Questions on a minibinder for a LIM domain protein

A phenylalanine sits on a loop of the target, just after a proline and close to a short strand. It is the landmark of our site on a LIM zinc-binding domain-containing protein from Schistocephalus solidus. Every structure and binding outcome here comes from computer prediction, and none from an assay.

Target: MQTSIAMPDVCAKCGKPFTSGSILSALDKKWHPNCFNCVNCGSSLASQPFHVKDDVPYCPPCWTEKFQPKCSKCGKPIAPDEQYMTYKEKAYHKECFICHRCQGCLAGKQFCIKEGNFYCPECV

Starting minibinder, 81 residues: QRRLTERREGDEREYIVLVEFGPNYYYIYILRYRELEGGRVRVTREFIYRVGDSVQRATIEEDVSREEFERILERLLRLAQ

Backbone model:
């Protein structure tokens, strides 16, 4: 008995076979295109960019909200691949890392801390 | 930045659209197709998305009508603009 013929594949989400139409291959699995969705919001990821964590896919907006650091000044996420400032394990956009007195940018410069706020050396 | 490349390899045609935001931040949409008997078209679409060290890929394989193929191609060409 020979078993060299490929067995029918099933969709990784719904478990049903591929009877006709499109087959999406991603994450070393096969999917109906309508079954390849962001696990957080359900949006379709067929024909769109996506991220993966723990073998499950996310759309870029949900990825940014759930997994990117949030700026400690403005509360908004740091974008993927964006450079940012850190201080004592808190993240800041470069444009949010500013002197409390003069609002001058402190990214890449000397700064002082007083009462939980950042200052230029001249403003402290 | 967007770029479109078209190639022929035997009886197969290929379009590649690159949408680049930076050296490690881009996506690539590759459409390959060949015509079949009866006016049908075999289409493979590949999507590659890079952000930093993360690269994700998906491929869709299908046989479609000529009308559906023209819609797929139209959407790809709009992406190049």

That phenylalanine is the target's F50. The binder meets the site with its third to fifth strands, and its T59 and E61 form backbone hydrogen bonds with the target's S25 and I23. Mutations are always in the binder, and each variant is built on and compared with the working design, the best so far.

1. Q: With E62D, would the binder hold the target more firmly? A: No, about as firmly, the model predicts. On strand 5, either acid touches and hydrogen-bonds to the target's S22, so the shorter one seems to reach well enough. New contacts from binder Y27 and Y49 bring no clear benefit, and E62 stays.

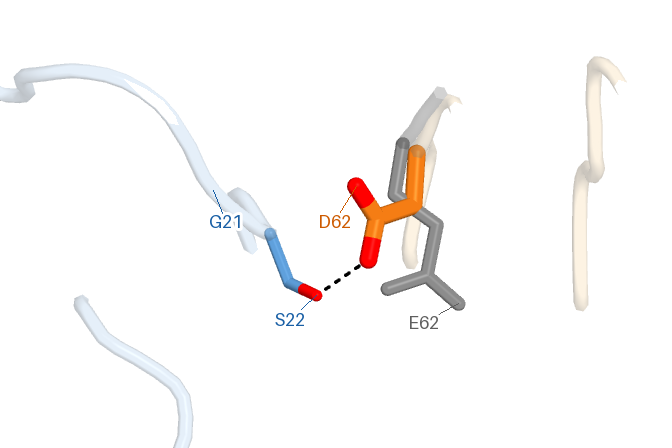
E62D near target G21 and S22, with the old side chain gray, the new one orange and the target's residues blue. The close-ups each come from a single predicted structure, whose polar contacts are dashed; the description keeps to bonds found in a majority of the models.

2. Q: True or false: the variant with Y49H and I60Y binds about as well as the working design? A: False; predicted binding is far worse. Binder Y49, on strand 4, lay against the target's P49, F50 and H51, and binder I60, on strand 5, against its L24. The variant cannot be placed reliably, and this pair alone cannot tell us which mutation is responsible. Both are dropped.

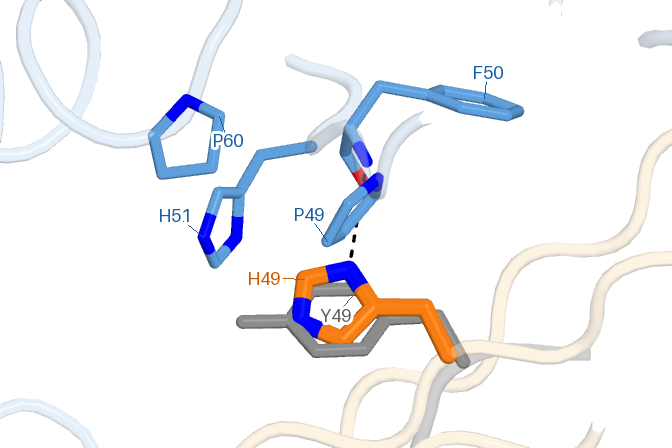
Y49H beside target P49, F50, H51 and P60.

3. Q: After Y49H alone, is binding more or less avid? A: Less avid, by prediction, and the pose is again uncertain. Histidine's smaller, more polar ring probably covers the target's P49 and F50 less well. The decline is milder than with the pair, suggesting that I60Y added harm. Y49 stays.

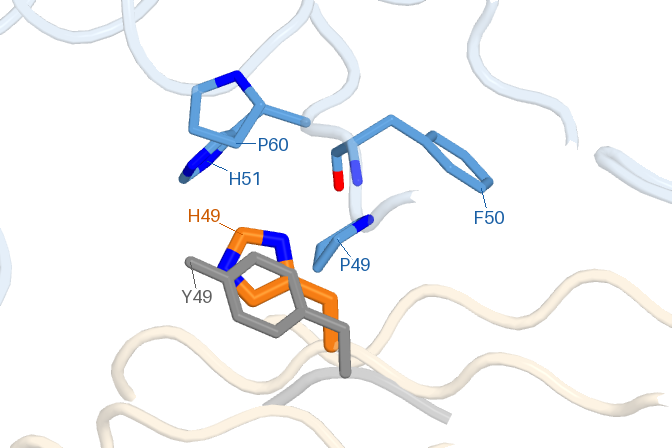
Y49H on its own, with target P49, F50, H51 and P60.

4. Q: Would Q56I be worth keeping? A: No, predicted binding falls steeply. The glutamine, on strand 5, rests against the target's F50 and V52, while the isoleucine variant has no dependable pose. Those neighbours are hydrophobic, yet they may suit a slender, flexible side chain better than one branched near the backbone.

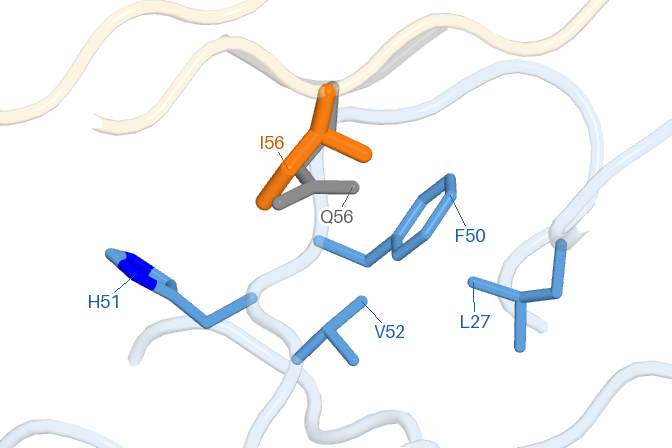
Q56I among target L27, F50, H51 and V52.

5. Q: Is N24R an upgrade? A: Yes, a predicted upgrade, and it joins the working design. The loop asparagine only grazed the target's D81, and the arginine makes no lasting contact. Meanwhile binder Y49 leaves the target's H51 to touch Q48 and hydrogen-bond to its backbone. Positive charge near D81 may help, but no salt bridge appears to support that idea.

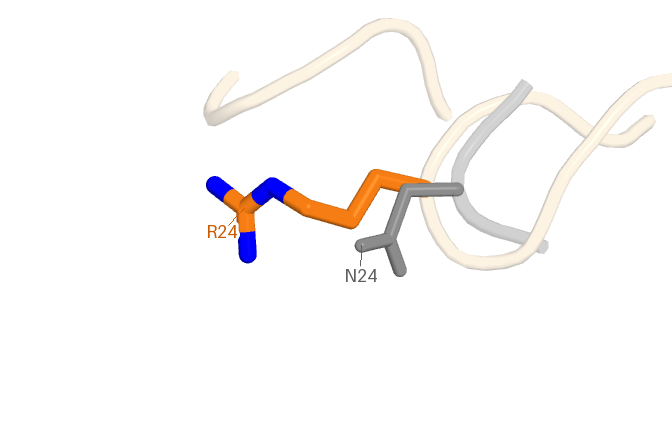
N24R, with no target residue close enough to draw.

6. Q: Would I16T give a firmer hold? A: No, the computed hold is about the same. Neither side chain at this strand 2 position keeps in touch with the target, which probably explains why added polarity matters little. I16 stays.

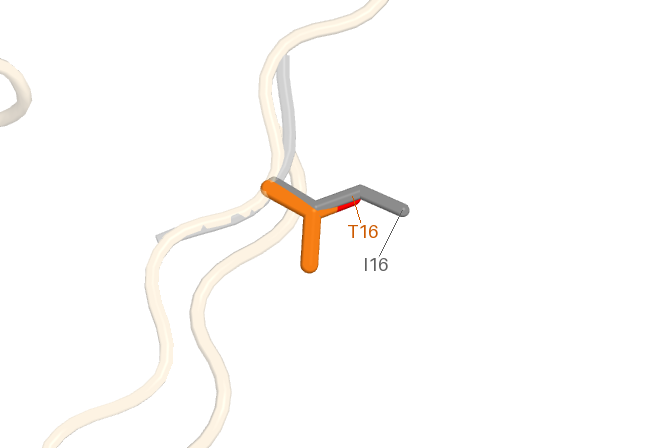
I16T, with no target residue within drawing range.

7. Q: True or false: Y49K leaves binding about equal? A: False; it is predicted to be far worse. The tyrosine lay across the target's Q48, P49 and F50, with a hydrogen bond to the Q48 backbone. With lysine, no trustworthy pose emerges. A charged, flexible chain is presumably a poor substitute for a flat ring against proline and phenylalanine, and it is dropped.

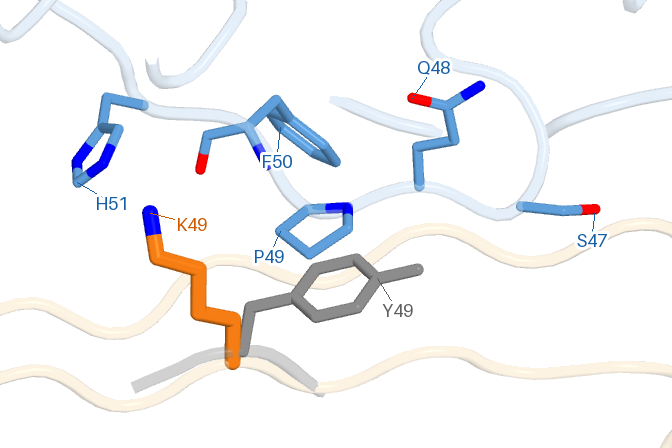
Y49K laid onto the earlier design's pose, near target S47, Q48, P49, F50 and H51.

8. Q: After Y49R and Q56R together, is binding more or less avid? A: Far less avid in the model, with no settled pose. The original residues both touched the target's F50, and this largely nonpolar patch may resent bulky positive charges. We cannot divide the blame, and neither mutation is kept.

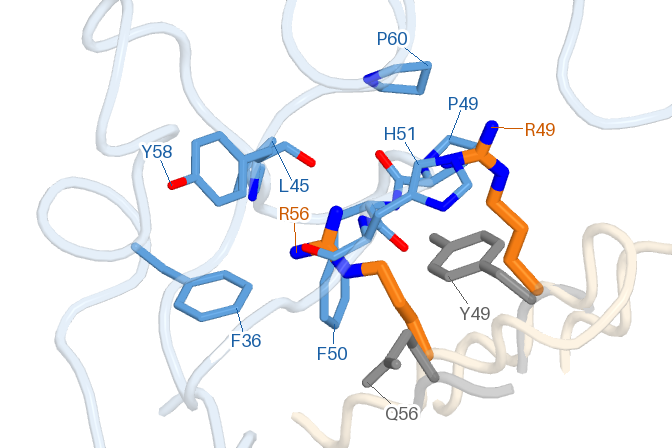
Y49R and Q56R laid onto the earlier design's pose, with target residues including P49, F50 and H51.

9. Q: Are R45T and A58L worth adopting together? A: Not especially; predicted binding barely changes. On strand 5, leucine keeps alanine's contact with the target's F50 and also reaches L24. On strand 4, threonine gives up arginine's faint touch on the target's S47. Binder F47 also loses S47, and Y49 its hydrogen bond. Gains and losses may cancel, and the working design stands.

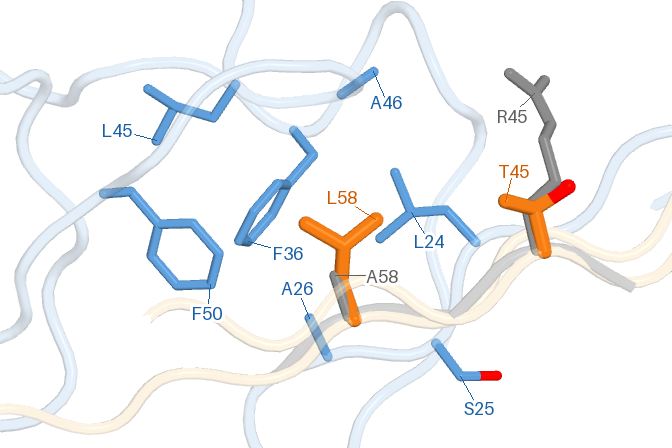
A58L and R45T, with target residues including L24, A46 and F50.

10. Q: Is V51L an upgrade? A: Yes, the prediction improves, and L51 is carried forward. On strand 4, valine touched the target's H51 and P80. Leucine trades P80 for P49 and F50 while keeping H51. Its extra reach probably completes the hydrophobic cover around the target's phenylalanine.

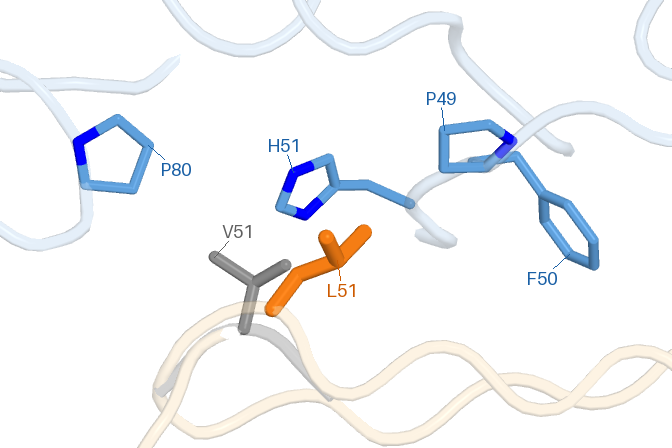
V51L beside target P49, F50, H51 and P80.

11. Q: Would Y49F hold the target more firmly? A: No, about as firmly in the model. Phenylalanine loses the hydrogen bond to the target's Q48 backbone but still lies on Q48, P49 and F50. Set beside histidine and lysine, this suggests that the six-membered ring matters more than the hydroxyl. Y49 is retained.

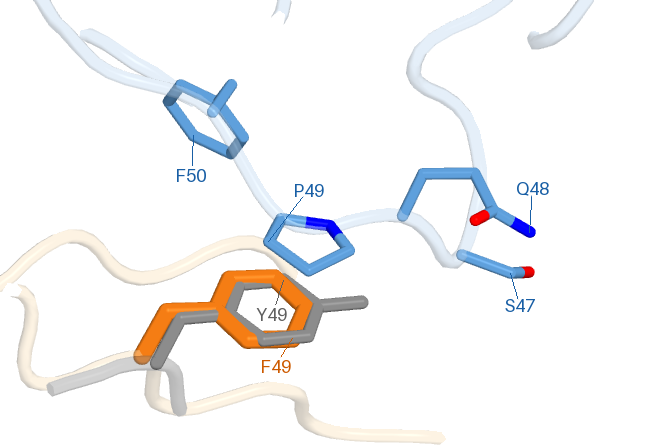
Y49F against target S47, Q48, P49 and F50.

12. Q: True or false: the T44V variant and the working design bind about equally? A: True, as predicted. Neither of these similarly shaped residues on strand 4 steadily contacts the target. Binder Y25 gains a hydrogen bond to the target's P80 backbone, to no evident advantage, and T44 stays.

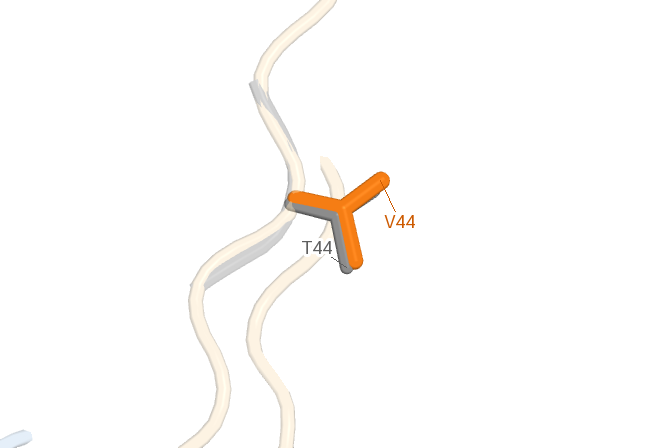
T44V, with no target residue near enough to show.

13. Q: After G22S and Y25R, is binding more or less avid? A: More avid, the model suggests, and both enter the working design. On strand 3, arginine rests against the target's D81, which tyrosine only brushed. At binder position 22, on strand 2, serine lightly touches D81 where glycine had no regular contact. Opposite charges plausibly attract here, but neither mutation is tested alone.

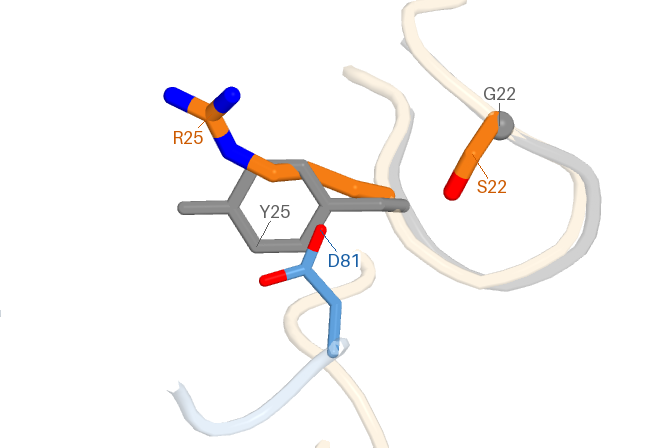
Y25R and G22S near target D81.

14. Q: Would Y49F be worth keeping in this updated design? A: Not especially; computed binding hardly moves. Once more the ring stays on the target's Q48, P49 and F50 while the hydrogen bond disappears. The hydroxyl looks dispensable in both settings, though Y49 remains.

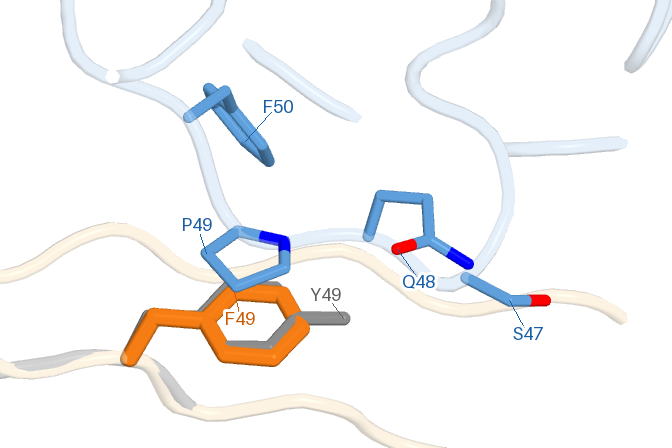
Y49F in the updated design, with target S47, Q48, P49 and F50.

15. Q: Is Q56G an upgrade? A: No, a predicted downgrade, so Q56 stays. Glycine gives up the contacts with the target's F50 and V52. Binder S54 now touches and hydrogen-bonds to the target's H51, apparently without making up the loss. Since isoleucine also fared poorly, this position seems to need both a side chain and a suitable shape.

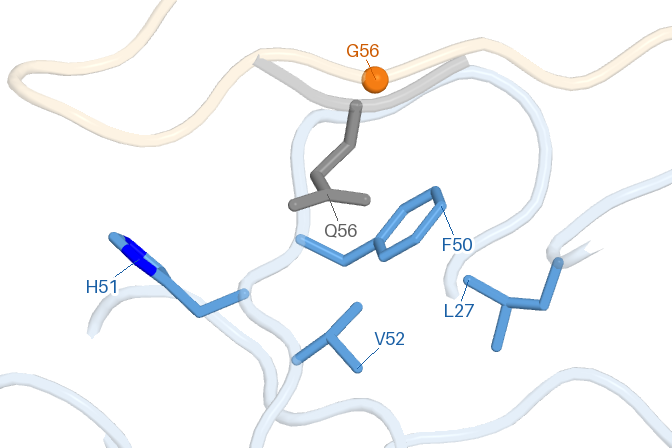
Q56G beside target L27, F50, H51 and V52.

16. Q: Would A58M give a firmer hold? A: No, the expected hold is much the same. Alanine touched only the target's F50, whereas methionine also reaches L24, F36, A46 and S47. Binder Y49 adds a hydrogen bond to the target's S47 backbone. The contacts do not explain the lack of gain, and A58 stays.

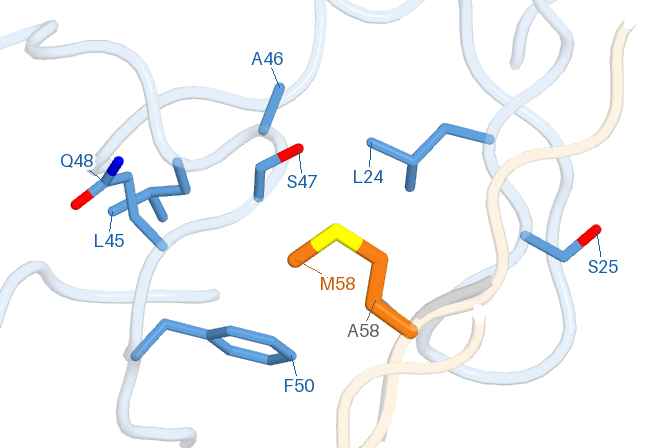
A58M among target residues including L24, A46, S47 and F50.

17. Q: True or false: A58F leaves binding about equal? A: False; predicted binding is far worse, and it is dropped. The ring adds the target's L24, A26 and A46 to the F50 contact. However, binder F47 loses the target's S47, and Y49 loses both F50 and its hydrogen bond to Q48. A space that tolerates leucine or methionine may be too tight for a rigid ring, which could lever strand 4 away.

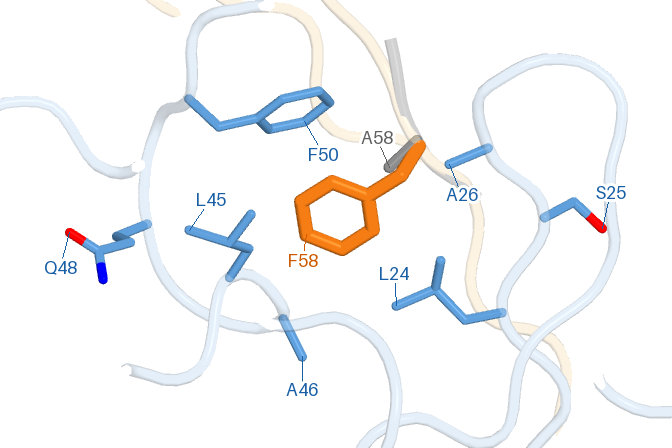
A58F among target residues including L24, A26, A46 and F50.

The best design overall is the one from variant 13, carrying G22S, N24R, Y25R and V51L. It is predicted to bind far better than the start, with a confidently modelled interface.

Final sequence: QRRLTERREGDEREYIVLVEFSPRRYYIYILRYRELEGGRVRVTREFIYRLGDSVQRATIEEDVSREEFERILERLLRLAQ

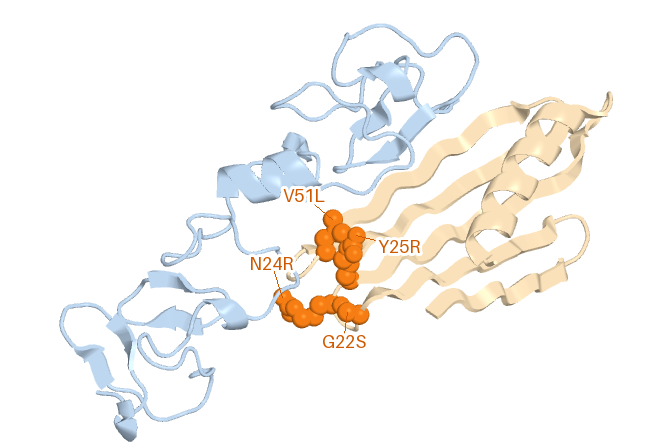
The final complex, with the target pale blue, the binder pale orange and side chains that differ from the start as orange spheres.

What, then, does this target want? The predictions favor a close-fitting cover for its P49 and F50: tyrosine or phenylalanine at binder position 49, leucine at 51, glutamine at 56 and alanine at 58, where methionine and probably leucine are tolerated. Binder Y27 and F47 flank this patch, against the target's P49 and S47, though neither was varied.

Along strand 5, the favored design pairs the backbones of T59 and E61 with the target's strand, sets I60 on its L24, and offers its S22 an acid at position 62, where either length serves. Near the target's D81, the predictions favor arginine at binder position 24, and arginine at 25 together with serine at 22.

They argue against histidine or lysine at 49, isoleucine or glycine at 56, paired arginines at 49 and 56, phenylalanine at 58, and probably tyrosine at 60. Around the target's F50, predicted binding appears to depend more on fit than on added bulk.